# Fitting a minibinder to a helix-hairpin-helix protein

How can a small helical protein match a surface that mixes aromatic rings with positive charges? Tryptophans call for close nonpolar packing, while arginines and lysines need polar partners or access to water. This is the problem posed by our target, a helix-hairpin-helix domain-containing protein from Bacillales, possibly represented here by just one domain.

Target sequence: MAIFQSVSSIGPKVAGWMIDLGYYSLDEVKNESGSDLINRLELMYGYWMDPCVEDSLRCIVHHANHEGNIKRWHDFSLERKKYRKQFGYPSTRPKLAWTEVYANADILKPR

Starting binder, 75 residues: GMSRDEMEFDDAEYMLENHDDPEDKKGVMLNMALDTDDEEIREIAKEGLRAAMKGDAKAAFEKALKEVKEVLKNQ

All structures and outcomes here are computed rather than measured, with changes in binding judged by how a structure prediction model rates each variant's interface. Every step mutates the binder, starting from the best design so far.

## 1. Met15→His, His19→Trp and Arg50→Leu

Binder Met15, in helix 1, lies against target Trp73. Loop residue His19 touches target Leu78 and hydrogen-bonds to Lys81, while Arg50, in helix 3, bonds to the backbone of target Leu108. What happens when all three change?

The modelled interface holds about level, and the mutations are dropped. His15 hydrogen-bonds to target His74 and Leu50 meets target Tyr102, but Trp19 only grazes the surface, and the old hydrogen bonds at positions 19 and 50 disappear. Gains and losses may cancel.

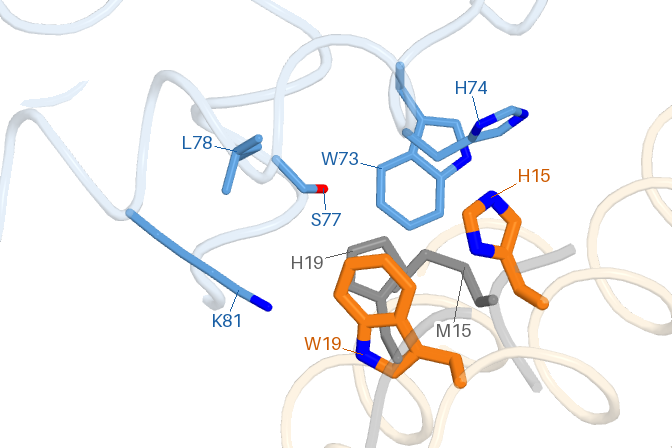
His19→Trp and Met15→His, with old side chains gray, new ones orange, and target Trp73, His74, Ser77, Leu78 and Lys81 blue. In every panel, a dashed line is a polar contact in that particular model; the text counts only contacts that most of the models share.

## 2. Tyr14→His

Tyr14, in binder helix 1, rests against target His74. How does a smaller, more polar ring fare?

The modelled interface improves, and His14 is kept. It preserves the contact and adds a hydrogen bond to target His74, which binder Met15 now touches too. Histidine probably places a polar atom where tyrosine cannot.

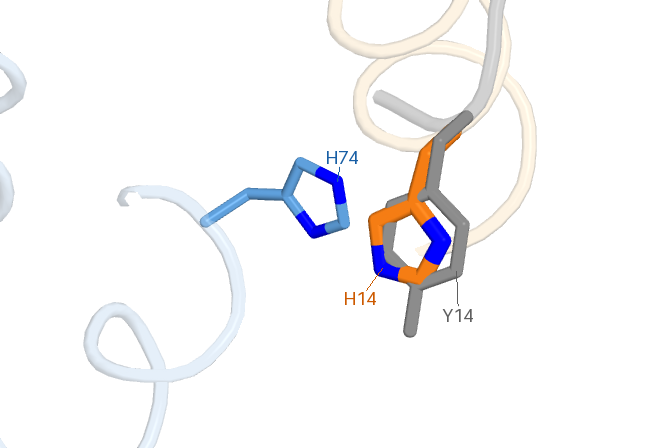
Tyr14→His beside target His74.

## 3. Met53→Glu

In binder helix 3, Met53 contacts target Thr99 and Leu108. What does a carboxylate do here?

It is predicted to be damaging, so methionine stays. Glu53 still reaches Thr99 but loses Leu108, suggesting that a charged tip is a poor partner for that nonpolar side chain.

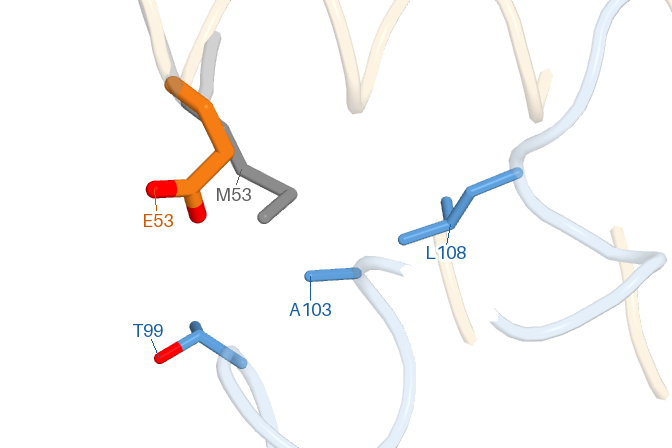
Met53→Glu with target Thr99, Ala103 and Leu108.

## 4. Leu49→Ile

Binder Leu49, also in helix 3, nestles against target Trp98 and Leu108. Does exchanging it for its isomer matter?

The modelled interface deteriorates sharply, and the mutation is discarded. Ile49 loses Trp98 and only brushes Leu108. Isoleucine is similarly hydrophobic but branches nearer the backbone, so shape is the likely cause.

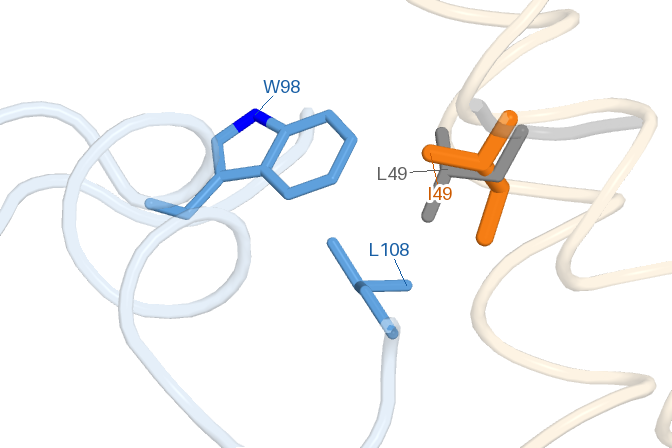
Leu49→Ile with target Trp98 and Leu108.

## 5. Arg4→Leu

Arg4, early in binder helix 1, leans on target Pro12. What follows from a shorter, uncharged side chain?

Leucine is predicted to be damaging and is not kept. It still touches Pro12, but hydrogen bonds vanish elsewhere, between binder Met7 and target Arg72 and between binder His19 and target Lys81. The binder may sit slightly differently.

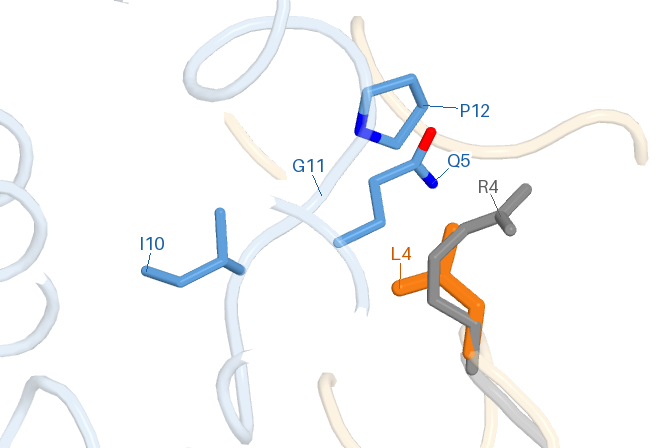
Arg4→Leu near target Gln5, Ile10, Gly11 and Pro12.

## 6. Leu49→Asn

Asparagine branches at the same carbon as leucine but ends in an amide. How does it serve in place of binder Leu49, against target Trp98 and Leu108?

The change is predicted to be severely damaging, and leucine remains. No reliable binding arrangement emerges, so there are no new contacts to read. Plausibly, the amide would shed water without finding good hydrogen-bond partners.

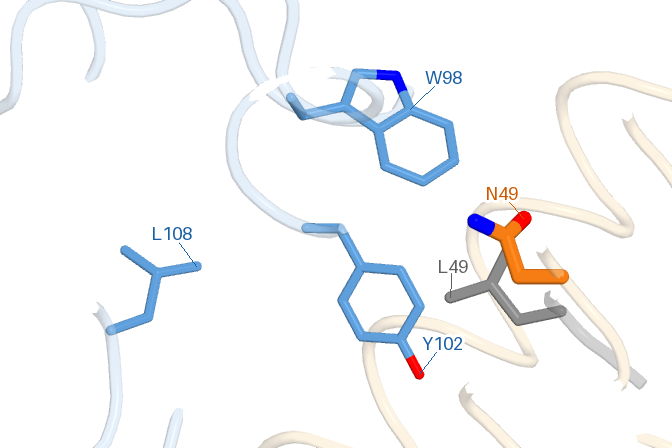
Leu49→Asn with target Trp98, Tyr102 and Leu108.

## 7. Met53→Tyr

Binder Met53 lays a flexible chain against target Thr99 and Leu108. What if an aromatic ring takes its place?

The modelled interface deteriorates greatly, and tyrosine is rejected. The binder can no longer be placed with confidence. Taken with the glutamate result, this hints that the position needs a side chain both nonpolar and pliable.

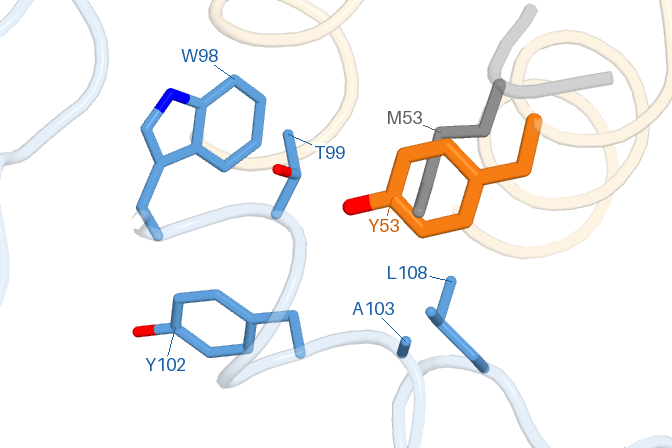
Met53→Tyr among target Trp98, Thr99, Tyr102, Ala103 and Leu108.

## 8. Met29→Leu

Met29, in binder helix 2, makes no lasting contact with the target. What effect does leucine have?

It is predicted to be advantageous and joins the best design so far. Leu29 has no consistent target partner either, so contacts do not explain the gain. Better packing within the binder is one possibility.

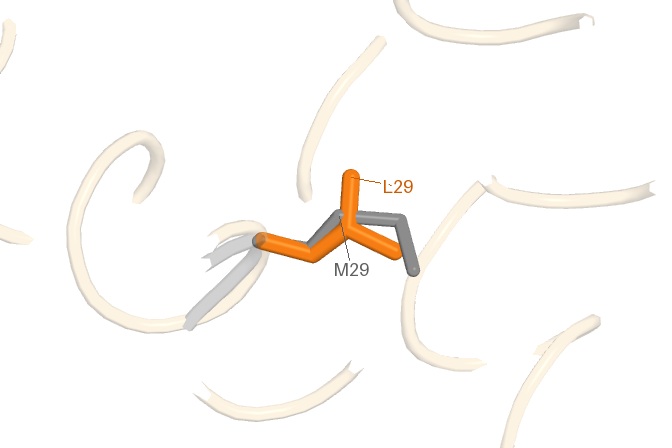
Met29→Leu, with no target residue near enough to draw.

## 9. Asp37→Lys

Asp37 sits in a binder loop without a regular target partner. What comes of reversing its charge?

The modelled interface deteriorates, and the mutation is set aside. Lys37 also stays off the target. Elsewhere, binder Arg4 gains contact with target Gly11 and binder His19 loses its hydrogen bond to target Lys81, but any link to position 37 is indirect.

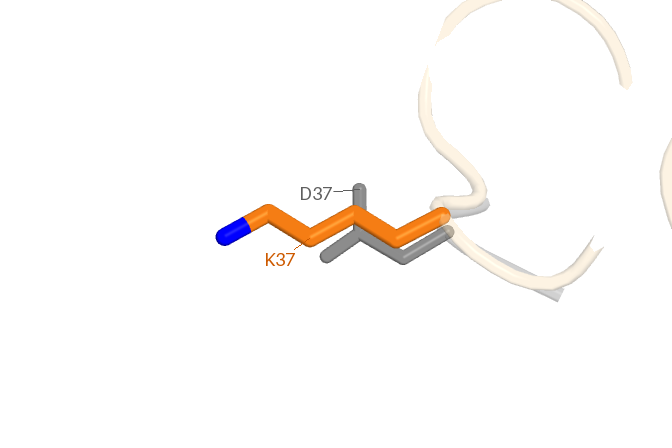
Asp37→Lys, with no target residue within drawing range.

## 10. Glu17→Lys, Asp37→Lys and Phe61→Met

The same reversal now accompanies mutations in binder helices 1 and 4. None of the original residues steadily touches the target. How does the combination fare?

The modelled interface improves, and all three are carried forward. The new residues form no persistent target contacts, leaving the gain unexplained. Since Lys37 alone is unfavorable, one or both companions presumably offset or alter its effect, perhaps through charge distribution or internal packing.

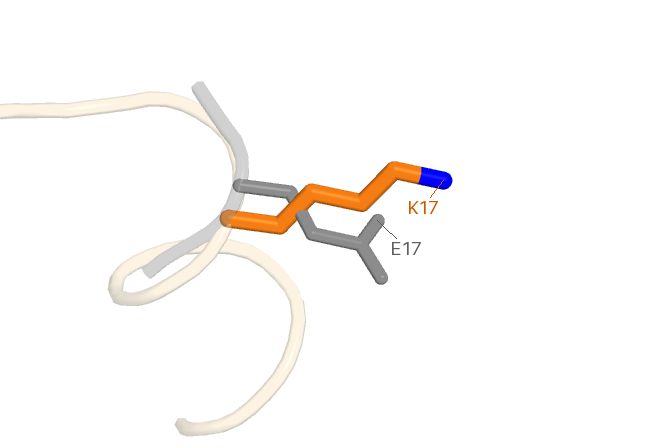
Glu17→Lys, with no target residue close enough to show.

## 11. Arg4→His, Glu23→Gln and Lys46→Arg

Binder Arg4 now touches target Gly11 and hydrogen-bonds to the Ile10 backbone. Glu23, in helix 2, meets target Pro51 and bonds to Trp98, while Lys46, in helix 3, contacts target Ile107. What do these mutations do together?

They are predicted to be damaging, and none is retained. Gln23 keeps its partners and adds target Trp48, but His4 disengages and Arg46 only skims the target. Binder His14 also loses its hydrogen bond to target His74. The losses probably dominate, though no single mutation can be blamed.

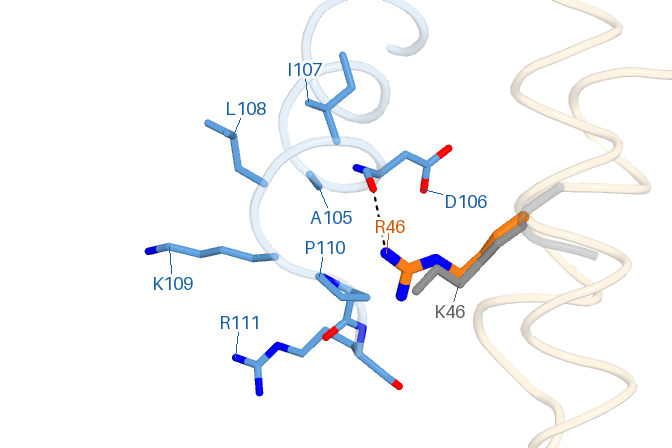
Lys46→Arg beside the target stretch from Ala105 to Arg111.

## 12. His19→Arg, Leu30→Tyr and Glu43→Leu

Binder His19 engages target Leu78 and Lys81. Leu30, in helix 2, sits against target Trp98 and Tyr102, and Glu43, in helix 3, forms a salt bridge with target Arg111. How does the interface respond to replacing them?

The modelled interface deteriorates steeply, so the set is dropped. Arg19 hydrogen-bonds to target Ser77 instead of Lys81, Tyr30 keeps both aromatic neighbors, and Leu43 touches Arg111 without pairing its charge. The hydrogen bond from binder His14 to target His74 also goes. Lost polar pairing or crowding by tyrosine could contribute, but their effects cannot be separated.

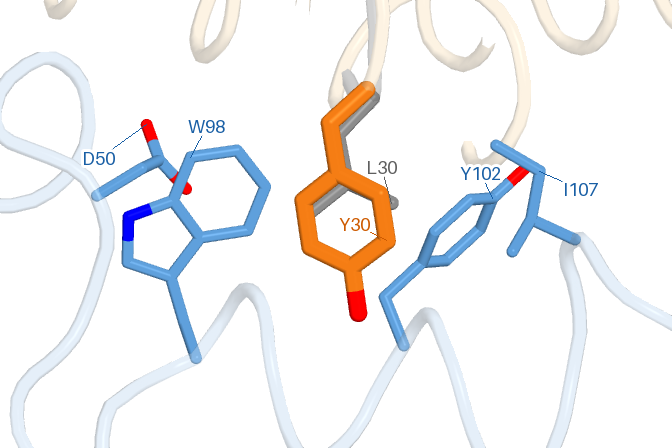
Leu30→Tyr with target Asp50, Trp98, Tyr102 and Ile107.

## 13. Asp11→Asn

Asp11, in binder helix 1, forms a salt bridge with target Arg72 and hydrogen-bonds to Trp73 and His74. How much does its charge matter?

Removing it is predicted to be tolerated, with no clear gain, so aspartate stays. Asn11 hydrogen-bonds to Arg72 and His74 and still lies against Trp73, which apparently compensates for the salt bridge.

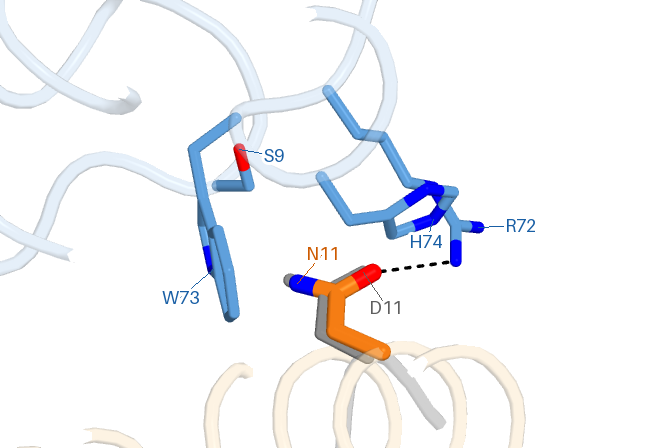
Asp11→Asn with target Ser9, Arg72, Trp73 and His74.

## 14. Leu49→Ser

What happens if binder Leu49, still against target Trp98 and Leu108, shrinks to serine?

The mutation is predicted to be damaging and is discarded. Ser49 maintains no target contact, probably because it is too short. Binder Met53 now reaches target Trp98 and binder Lys46 reaches target Leu108, which may cushion the loss.

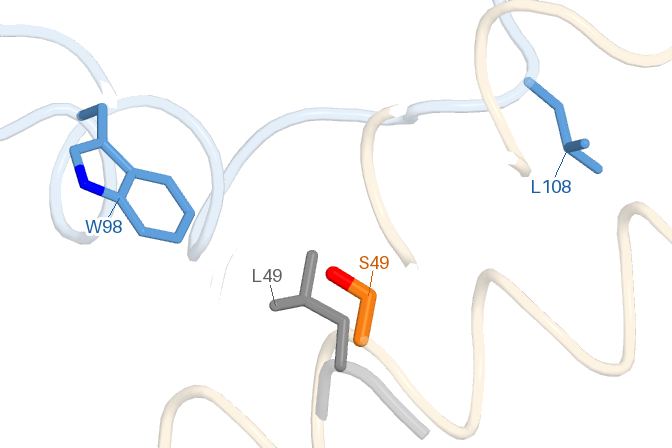
Leu49→Ser with target Trp98 and Leu108.

## 15. Thr36→Ala

Thr36, in the loop after binder helix 2, has no stable target contact. What does trimming it to alanine do?

The modelled interface improves, and Ala36 is kept. It does not engage the target itself, but neighboring Asp35 gains packing with target Lys13, and binder Met7 with target Arg72. Some contacts lapse, including binder Arg4's hydrogen bond to target Ile10. The loop may let the helices settle differently.

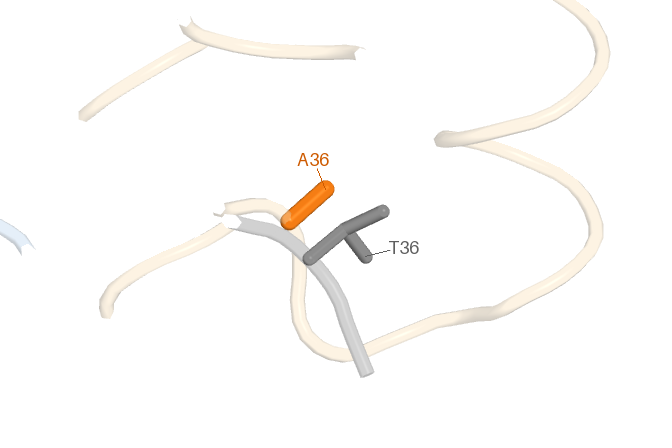
Thr36→Ala, with no target residue near enough to appear.

## 16. Met7→Glu

Met7, in binder helix 1, touches target Ser9 and Arg72. What results from putting a negative charge here?

The modelled interface is essentially unchanged, and methionine stays. Glu7 forms a salt bridge with target Arg72 while binder Asp10 loses its own, so the arginine seems merely to exchange partners.

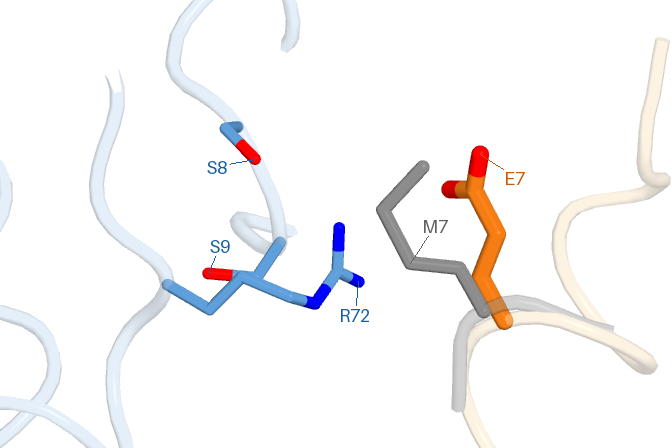
Met7→Glu near target Ser8, Ser9 and Arg72.

## 17. Arg4→Tyr

In the best design so far, binder Arg4 rests on target Pro12. How does tyrosine compare?

It is predicted to be damaging, so arginine remains. Tyr4 reaches a broad patch including target Ser9, Ile10, Val14, Cys59, Ile60 and Trp73, and hydrogen-bonds to target His63. However, binder Met7 and Asp10 both lose hold of target Arg72. Accommodating the ring may pull helix 1 from a more favorable position.

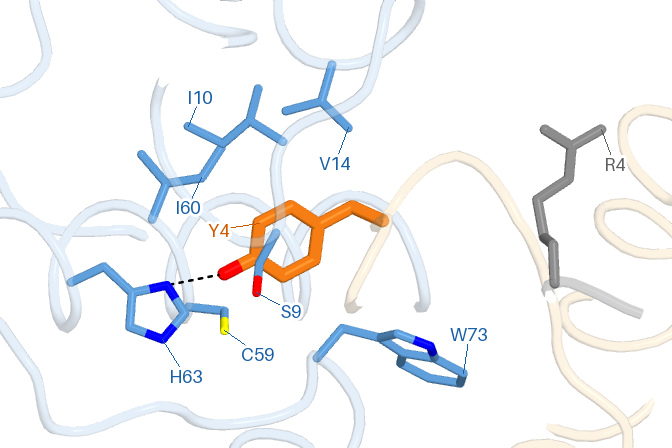
Arg4→Tyr, with the old binder laid onto the new pose, among target Ser9, Ile10, Val14, Cys59, Ile60, His63 and Trp73.

## What this target wants from a binder

The best design overall comes from step 15 and carries Tyr14→His, Glu17→Lys, Met29→Leu, Thr36→Ala, Asp37→Lys and Phe61→Met. Its interface is confidently predicted and, as modelled, far better than the starting one.

Final sequence: GMSRDEMEFDDAEHMLKNHDDPEDKKGVLLNMALDAKDEEIREIAKEGLRAAMKGDAKAAMEKALKEVKEVLKNQ

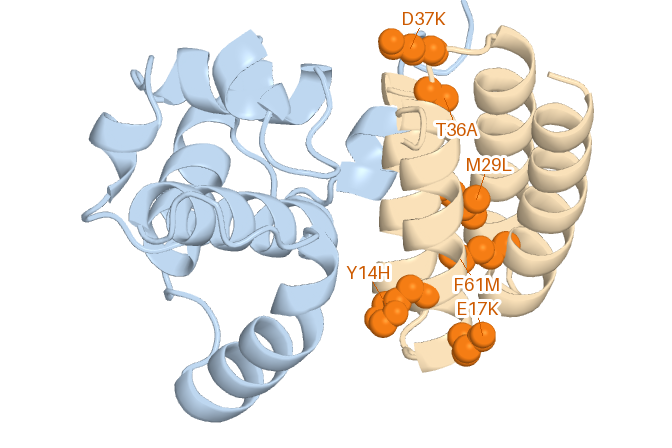
The final complex, with the target pale blue, the binder pale orange and side chains that differ from the start as orange spheres.

The predictions favor polar partners for the target's charged and polar groups. Binder Asp10 and Asp11 pair with target Arg72, although asparagine is tolerated at 11, and histidine at 14 suits target His74. Binder His19, Asp21 and Asp24 engage target Lys81, and binder Asp35 bonds to the backbone of target Lys13.

Around the target's tryptophans, they favor well-fitted nonpolar side chains. Binder Met15 and Val28 cover target Trp73, while binder Leu30 and Leu49 meet target Trp98. Leucine at 49, methionine at 53 and arginine at 4 each outperform the replacements tried. Positions off the interface also matter, with leucine preferred at 29 and alanine at 36.

The predictions argue against isoleucine or small polar residues at 49, glutamate or tyrosine at 53, and leucine or tyrosine at 4, even where the new side chain touches more of the target.